# Substitutions in an antibody Fv against a Haloferax output domain protein

## The starting design

The starting design is an antibody Fv of 230 residues, and the prediction cannot settle on how it sits against its target, a halobacterial output domain-containing protein from Haloferax. All structures and binding outcomes here come from computation rather than experiment.

Target sequence: MPAEKVPLSIAVVEAVADAQRLDPLNLPAPLTDAVDPDALDALFRNGTGHVSFDYCGNKVTAGADGSVEVTPLKEV

Starting Fv: VH: QVQLQQSGAELVRPGTSVKMSCKAAGYTSTSLNLGWIKQRPGHGLEWIGDIYIRTGGTNYNEKFKVKATLTADTSSVTAYMQLSSLTSEDSAIYYCTRSYVIGLLYWGQGTLVTVSA VL: DIVMTQSPSSLAMSVGQKVTLSCKSSQSLLHFQFGKQALAWYQQKPGQSPKMLVYFDFKRYSGVPDRFIGSGSGTDFTLTISSVQAEDLADYFCQQGYKRLFTFGAGTKLELK

Structure prediction before any mutation:
């Protein structure tokens, strides 16, 4: 089955919240602190590729297919 | 695509309980939040609560905290809602929703509950 | 609870006319997490489930016609249908997503003359 068709900015927030075991509403910083959410949503124009950036203590990799990978930047 | 398949209509007596289901068909991940909405003719839409399928974690509208119980089966990616101590006020269409912070992107077809003496 | 007040409760219009639906919240909906106005609009046609038209910061959901335009700030929001079509006969609901206790306006019923 194909992935859900949601804006990539929303998929990122949901994936980061899931990785931190938090409600998205309880994340410590807004996505706009890390990237322009509108630019992220429009980035791939039906193409391929991915983009990586730091958000809420994680390396986030978001793909044109709507995939999001979240990796902690630093263990404490 | 995600399709939310809800269980069929229920005709039940006052004072009883009913349990309805919502299967997230065609979705293999359990990292999803499913919500429940009550709609009565002339009464608009009311959010009942939601459940995160992977963990079974729930949030309730305080108005429905005693009335409704939300559970999930992770292996079948299915949410359940049980309504207890039914009265005529519980007669409504109950929608299952794919809940995101930004809105309720997908809605099931609804489960009609009719509470009749 | 965040109270959502919609007006008018019903409206009759001719095809091609501009329709403006009002939604007012009891508090600001500027969402900390997104930096966006946490207001959504839904269309419910007779006998059908609601469908999302507009989500945060008035973005149209995929497949929604250009004639549906969300706007607003603070506590005052509008949904504009720039040129009403026959298929727009429906109930329209606004919803705040600022708090997880999601709340809805009572709806506006759009009828065509």
């Amino acid at each position: 089955m194909p992935a859900e068709k949601v804006p990539l900015s929303i998929a990122v927030v949901e994936a980061v919240a899931d990785a931190q075991r938090l409600d998205p509403l309880n994340l410590p910083a807004p996505l706009t602190d890390a990237v322009d959410p509108d630019a992220l949503d429009a980035l791939f124009r039906n193409g391929t590729g991915h983009v990586s950036f730091d958000y809420c203590g994680n390396k986030v990799t978001a793909g044109a297919d709507g995939s999001v990978e979240v990796t902690p930047l630093k263990e404490v | 695509q995600v399709q939310l398949q809800q269980s069929g209509a229920e005709l039940v007596r006052p004072g009883t309980s009913v349990k309805m289901s919502c299967k997230a068909a065609g979705y293999t991940s359990t990292s999803l939040n499913l919500g429940w909405i009550k709609q009565r003719p002339g009464h608009g839409l009311e959010w009942i609560g939601d459940i995160y399928i992977r963990t079974g974690g729930t949030n309730y509208n305080e108005k429905f905290k005693v009335k409704a119980t939300l559970t999930a089966d992770t292996s079948s990616v299915t949410a359940y809602m049980q309504l207890s101590s039914l009265t005529s006020e519980d007669s409504a269409i109950y929608y299952c929703t794919r809940s995101y912070v930004i809105g309720l992107l997908y809605w099931g077809q609804g489960t009609l509950v009719t509470v009749s003496a | 609870d965040i109270v959502m007040t919609q007006s008018p409760s019903s409206l009759a219009m001719s095809v091609g006319q501009k329709v403006t639906l009002s939604c007012k919240s009891s508090q600001s909906l500027l969402h900390f997490q997104f930096g966006k106005q946490a207001l959504a609009w839904y269309q419910q046609k007779p006998g059908q489930s609601p469908k999302m038209l507009v989500y945060f910061d008035f973005k149209r959901y995929s497949g929604v016609p250009d004639r549906f335009i969300g706007s607003g700030s603070g506590t005052d929001f509008t949904l504009t249908i720039s040129s009403v079509q026959a298929e727009d006969l429906a109930d329209y609901f606004c919803q705040q997503g600022y708090k997880r206790l999601f709340t809805f306006g009572a709806g506006t019923k759009l009828e065509l003359k």

Binder residues carry a VH or VL label and are numbered sequentially along each chain, not by an antibody scheme. Each design is built on the baseline, the best design so far, and compared with it.

## Design 1: VH Y52D, R54S, I102T and L105V

The variant combining VH Y52D and R54S in CDR-H2 with VH I102T and L105V in CDR-H3 is predicted to be a worse binder than the baseline. The set shifts CDR-H2 toward negative charge and trims hydrophobic surface from CDR-H3. Neither Fv is placed reliably on the target, so contacts cannot explain the drop. The starting design remains the baseline.

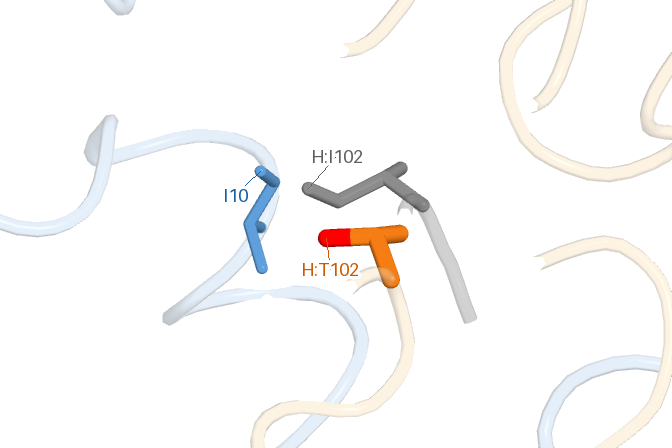
VH I102T, with the old side chain in gray, the new one in orange and target I10 in blue. Only one of the repeated predictions is pictured each time, with dashes for its possible hydrogen bonds; the text follows the consensus of the predictions, so the two can differ.

## Design 2: VH I102L

Per the model, VH I102L probably leaves recognition of the target about where it was. Leucine keeps the size and hydrophobicity of this CDR-H3 residue while moving its branch point. It finds no consistent partner on the target, and the baseline offers no dependable geometry for comparison. The isoleucine stays.

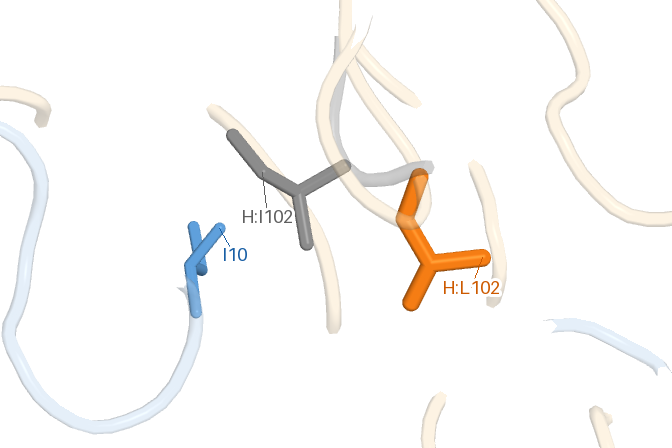
VH I102L, shown with target I10.

## Design 3: VH Y106A

Flag on VH Y106A: possible no-op for predicted affinity. Alanine removes an aromatic ring and its hydroxyl from the end of CDR-H3. Placement is uncertain both before and after, so the tie says little about what the tyrosine could offer in a well-defined complex. The baseline is unchanged.

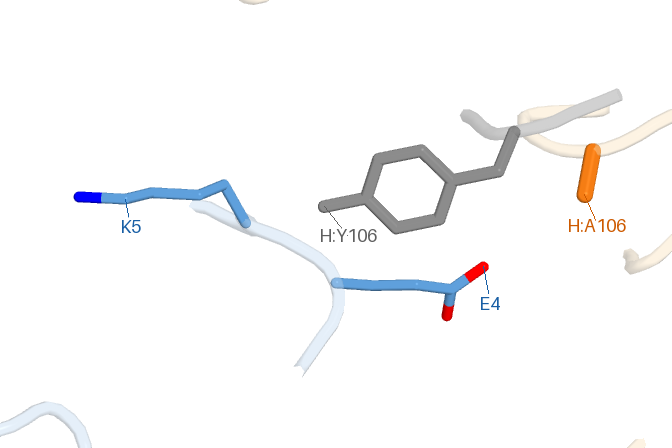
VH Y106A, shown with target E4 and K5.

## Design 4: VH Y27A and L105F

With VH Y27A and L105F, the Fv is expected to bind about as well as the baseline. CDR-H1 loses a ring and CDR-H3 gains one, but the binding mode stays unresolved. The substitutions could each be neutral or could offset one another, and neither is kept.

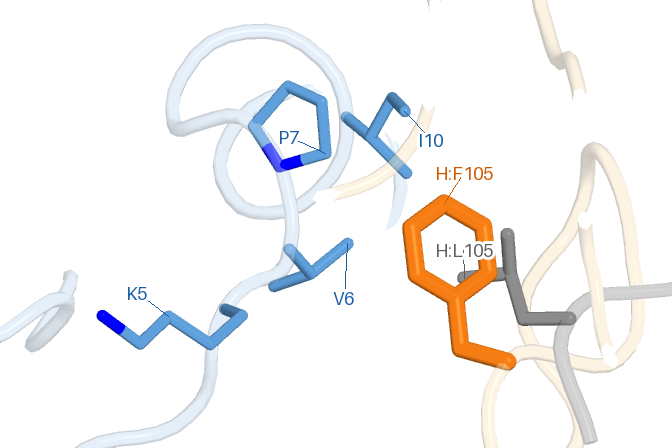
VH L105F, shown with target K5, V6, P7 and I10.

## Design 5: VH Y27F

Per the model, VH Y27F probably enhances recognition of the target. The Fv now takes a defined position, with VH F27 in CDR-H1 resting against E4 in the target's N-terminal loop.

The only chemical change is the loss of a hydroxyl. Glutamate has a short hydrocarbon stretch that can lie against a ring, and phenylalanine may be easier to bury there than tyrosine. Without a trustworthy earlier pose, that reason is tentative. VH Y27F enters the baseline.

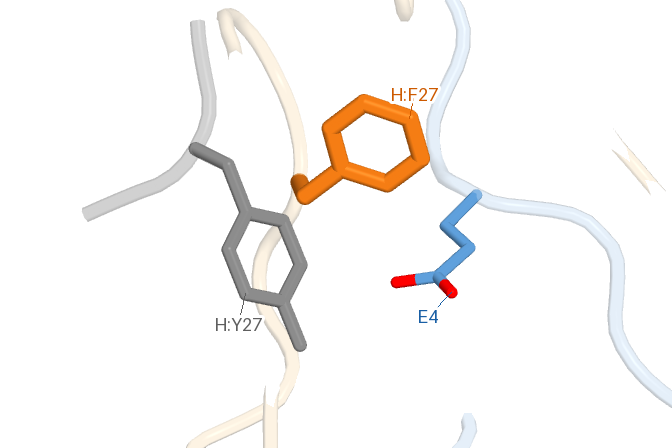
VH Y27F, shown with target E4.

## Design 6: VL H31N

Flag on VL H31N: possible large gain in predicted affinity. In CDR-L1, VL H31 lies against target L25, whereas the smaller asparagine only grazes it. The new contacts come from its neighbors: VL F32 meets target P28, and VL Q33 both packs against target L25 and hydrogen-bonds to its backbone.

One reading is that the histidine ring holds CDR-L1 away from this target loop, so giving up a local contact lets the adjacent residues settle in. VL H31N is carried forward.

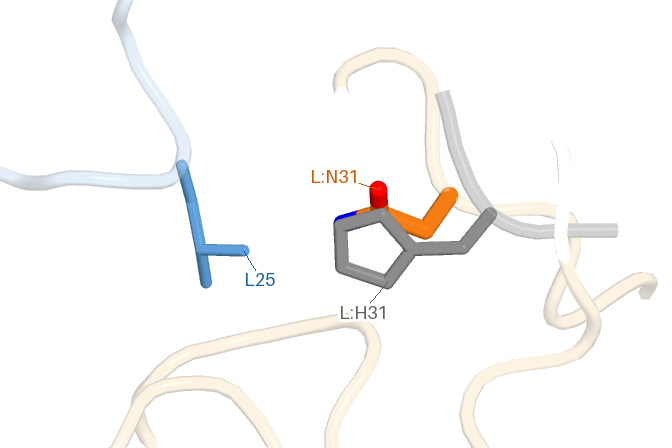
VL H31N, shown with target L25.

## Design 7: VL F34L

The VL F34L variant is modelled as a worse binder than the baseline. VL F34 in CDR-L1 covers S9, I10 and V13 on a target helix. Leucine retains target I10 and V13 but loses S9. Hydrophobic character alone seems insufficient here, and the broad ring probably covers the helix face better than a branched chain does. The phenylalanine stays.

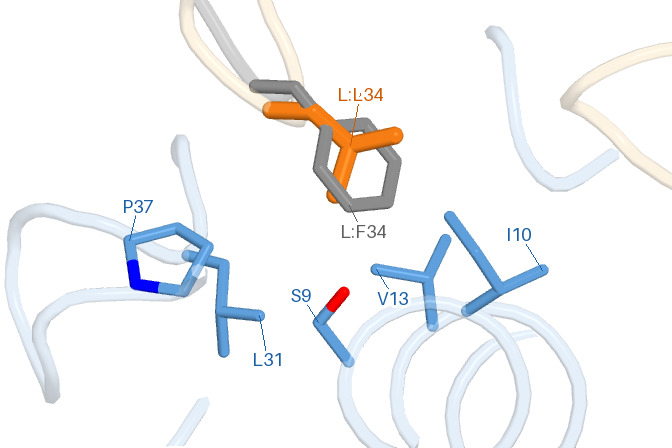
VL F34L, shown with target S9, I10, V13, L31 and P37.

## Design 8: VH F27Y and I102T, VL L29I and Q33D

Per the model, combining VH F27Y and I102T with VL L29I and Q33D probably impairs recognition severely. The complex no longer has a reliable arrangement.

In the baseline, VH F27 contacts target E4, VH I102 contacts target I10, and VL L29 has no regular partner. VL Q33 packs against target L25, hydrogen-bonds to the backbone of target L25 and L27, and pairs its own backbone with that of target L31. Aspartate is shorter and cannot donate hydrogen bonds as the glutamine amide does, while threonine offers target I10 less nonpolar surface. Both are plausible costs, but the effects cannot be separated. The whole set is dropped.

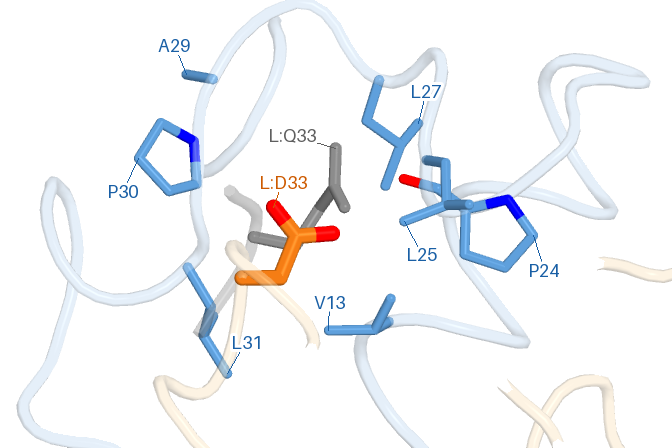
VL Q33D, shown with target V13, P24, L25, L27, A29, P30 and L31.

## Design 9: VL K59N

Flag on VL K59N: possible loss of predicted affinity. VL K59 in CDR-L2 forms salt bridges with target D38 and D41. The short, neutral asparagine makes no lasting contact. VL S62 picks up packing against target K5, which apparently does not make up for leaving the acidic patch without this positive partner. The lysine is retained.

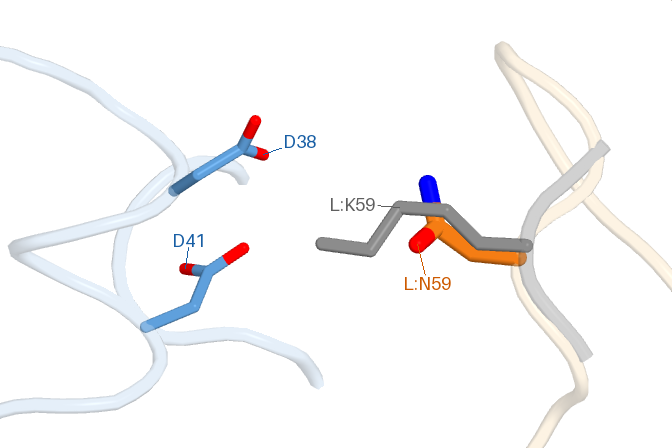
VL K59N, shown with target D38 and D41.

## Design 10: VH Y106I

The VH Y106I variant is predicted to bind far worse than the baseline. The tyrosine lies against target E4 and hydrogen-bonds to the backbone of target K5. Isoleucine has no polar group on its side chain and scarcely reaches E4.

Other contacts shift too. VH V2 gains target A3 and VH Y52 engages target D18, but VH S31 leaves D18 and VL Q33 loses its hydrogen bond to the target L25 backbone. The tyrosine may therefore help orient the whole Fv. Alanine was tolerated here in design 3, possibly because there was no established binding mode to disturb. The baseline holds.

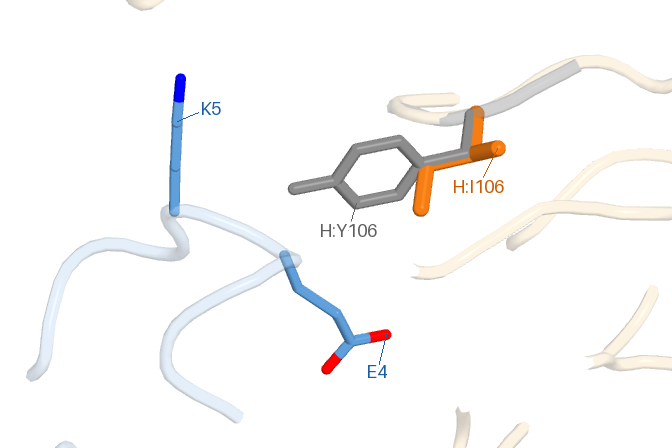
VH Y106I, shown with target E4 and K5.

## Design 11: VH F27Y, Y52N and V101I, VL K59N

Per the model, VH F27Y, Y52N and V101I together with VL K59N probably weaken recognition a great deal. VH Y27 keeps the packing against target E4 and adds a hydrogen bond. VH N52 bonds to target D18, where the tyrosine only brushed target P24.

Against this, VH I101 loses the valine's contact with target I10, though it keeps P24, L25 and the bond from its own backbone to target E14. The VL K59 salt bridges vanish, with VL S62 again meeting target K5. VL Q33 loses its bond to the target L25 backbone, and VH R54 approaches the like-charged target R21. VL K59N is unfavorable alone and likely accounts for part of the fall. None of these substitutions is kept from this design.

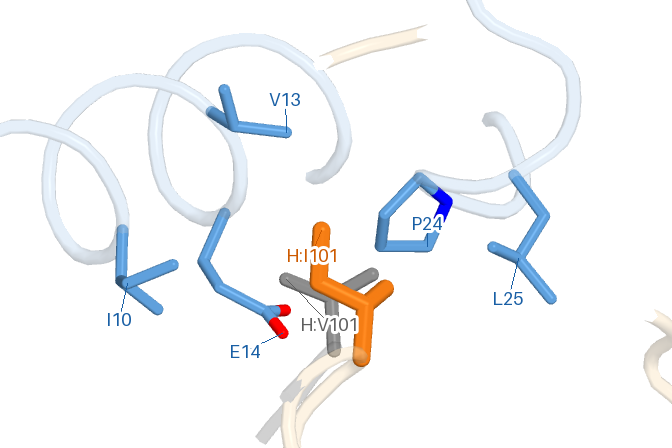
VH V101I, shown with target I10, V13, E14, P24 and L25.

## Design 12: VH G57R and V101I

Flag on VH G57R with V101I: possible gain in predicted affinity. Here VH I101 in CDR-H3 preserves the valine's contacts, packing against target I10, P24 and L25 and bonding through its backbone to target E14. VH R57 in CDR-H2 skims target L22 and D23, where glycine had no stable contact. Elsewhere, VH V2 reaches target A3 and VL F34 reaches target P37.

The extra carbon of isoleucine may fill the hydrophobic patch more fully, and arginine may benefit from the nearby aspartate. Neither is tested alone, and both join the baseline.

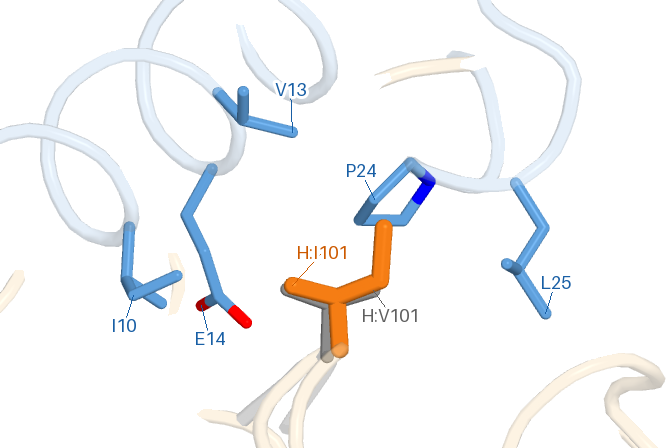
VH V101I, shown with target I10, V13, E14, P24 and L25.

## Design 13: VH N33I, Y52S and T55Q, VL F58S

The variant carrying VH N33I, Y52S and T55Q with VL F58S is computed to be a better binder than the baseline. The clearest structural change is in CDR-H2. VH T55 had no steady partner, whereas the longer glutamine hydrogen-bonds to both the side chain and backbone of target D18 and lies against target R21.

VH I33 in CDR-H1 newly grazes target E14 and P24, and VH S52 gives up the tyrosine's faint contact with target D23 and P24. VL position 58 in CDR-L2 is unengaged either way. New packing also joins VH S31 to target E14, VL F56 to target I10 and VL R100 to target L25. Glutamine's reach is an attractive explanation, but the gain belongs to the set, which becomes the baseline.

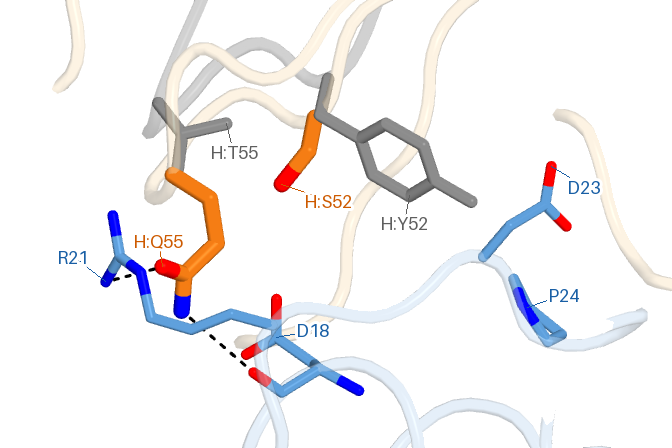
VH T55Q and Y52S, shown with target D18, R21, D23 and P24.

## Design 14: VL F32H

Per the model, VL F32H probably impairs recognition of the target. The phenylalanine in CDR-L1 spreads over target P28, A29 and P30, a nonpolar stretch whose prolines suit an aromatic face. Histidine trades this packing for a hydrogen bond to the target L27 backbone.

Next door, VL Q33 loses its hold on target L25 and gains a backbone pairing with target T32, while VH I102 adds target P7. The new contacts seem to be worth less than those surrendered, and the baseline stands.

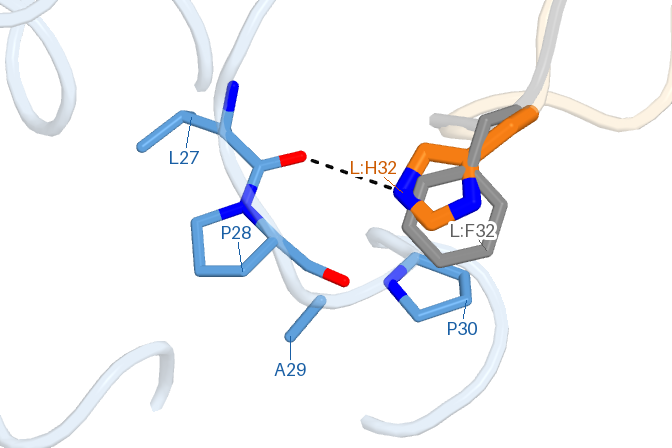
VL F32H, shown with target L27, P28, A29 and P30.

## Design 15: VL F32Y

Flag on VL F32Y: possible loss of predicted affinity. Tyrosine still covers target A29 and P30, but its contact with target P28 changes from packing to a backbone hydrogen bond. VL Q33 again releases target L25 and pairs with target T32. Both polar rings thus bring the same rearrangement, suggesting that a hydrogen bond from this position pulls the neighboring glutamine out of place. VL F32 stays.

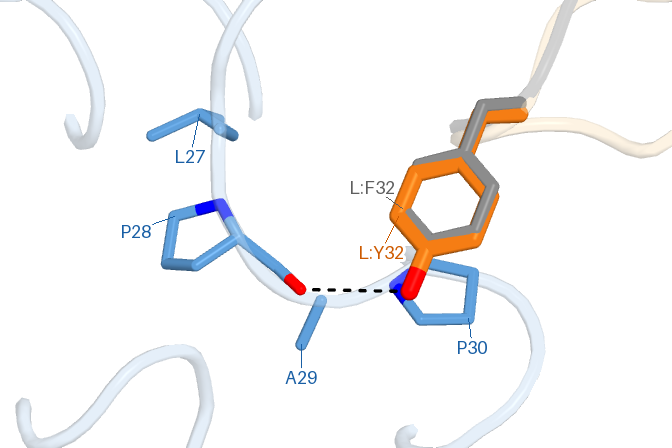
VL F32Y, shown with target L27, P28, A29 and P30.

## Design 16: VL N31S, F32I, F34N and F56V

With VL N31S, F32I, F34N and F56V, the Fv is expected to bind far worse than the baseline. None of the new residues holds a contact with the target.

The losses include VL F32 on target P28 to P30, VL F34 on target S9, I10, V13, L31 and P37, VL F56 on target I10, and the light touch of VL N31 on target L25. VH Q55 also loses its bonds to target D18, although VH I102 gains target P7. Removing so much aromatic surface is the likely cause, with each substitution's share unknown. The set is discarded.

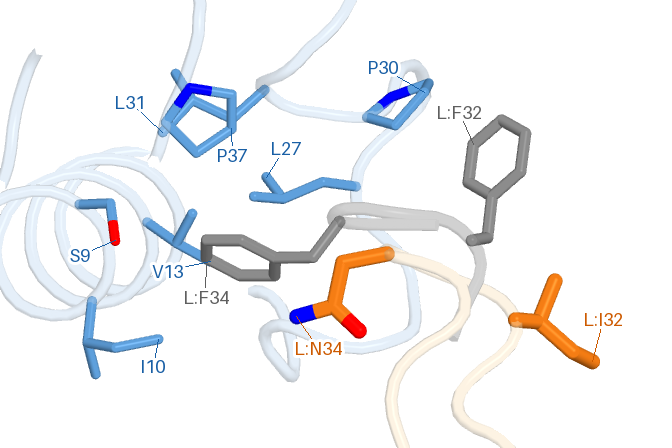
VL F34N and F32I, shown with target S9, I10, V13, L27, P30, L31 and P37.

## Design 17: VL Y61H

Per the model, VL Y61H probably leaves recognition of the target intact. The CDR-L2 tyrosine packs against target K5 and hydrogen-bonds to its backbone, while histidine makes only glancing contact. VL F102 also replaces VL R100 against target L25. The contacts do not clearly explain the tie, though the tyrosine may simply contribute little. The baseline is kept.

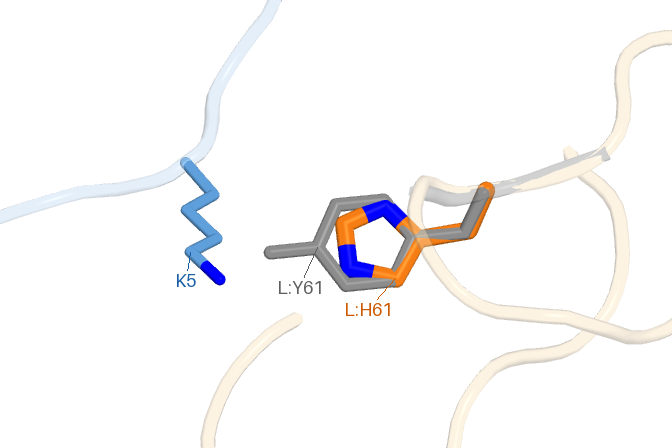
VL Y61H, shown with target K5.

## The final design

The best design overall is design 13, which carries VH Y27F, N33I, Y52S, T55Q, G57R and V101I with VL H31N and F58S. It is predicted to bind far better than the starting Fv, and its interface is modelled with confidence.

Final Fv: VH: QVQLQQSGAELVRPGTSVKMSCKAAGFTSTSLILGWIKQRPGHGLEWIGDISIRQGRTNYNEKFKVKATLTADTSSVTAYMQLSSLTSEDSAIYYCTRSYIIGLLYWGQGTLVTVSA VL: DIVMTQSPSSLAMSVGQKVTLSCKSSQSLLNFQFGKQALAWYQQKPGQSPKMLVYFDSKRYSGVPDRFIGSGSGTDFTLTISSVQAEDLADYFCQQGYKRLFTFGAGTKLELK

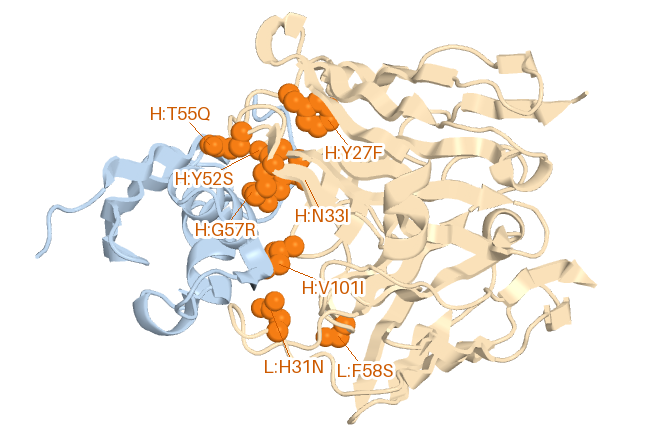
The final complex, with the target in pale blue, the binder in pale orange and the side chains that differ from the start as orange spheres.

## What this target wants from a binder

The predictions favor hydrophobic cover around target I10 and the nearby proline-rich loop. VH Y100, I101 and I102 and VL F34 and F56 converge on I10, with VH I101 extending to target P24 and L25. Phenylalanine is preferred over leucine at VL 34, and over histidine or tyrosine at VL 32, which faces target P28 to P30. At VL 31, asparagine does better than the bulkier histidine.

Exposed target backbone appears to call for hydrogen-bonding side chains with enough reach: glutamine at VL 33 for target L25 and L27, tyrosine at VH 106 for target K5, and glutamine at VH 55 for target D18. Of these, only the tyrosine is tested alone. Target E4 is held by packing from VH F27 and a salt bridge from VH R98. Other acidic sites also have positive partners, with VL K36 and K59 at target D38 and VL R100 at target D23.

The predictions argue against stripping the CDR-L1 rings, neutralizing VL K59, or exchanging VH Y106 for an aliphatic residue once the pose is established. They also disfavor new hydrogen bonds that come at the expense of nonpolar packing or of the grip of VL Q33 on target L25.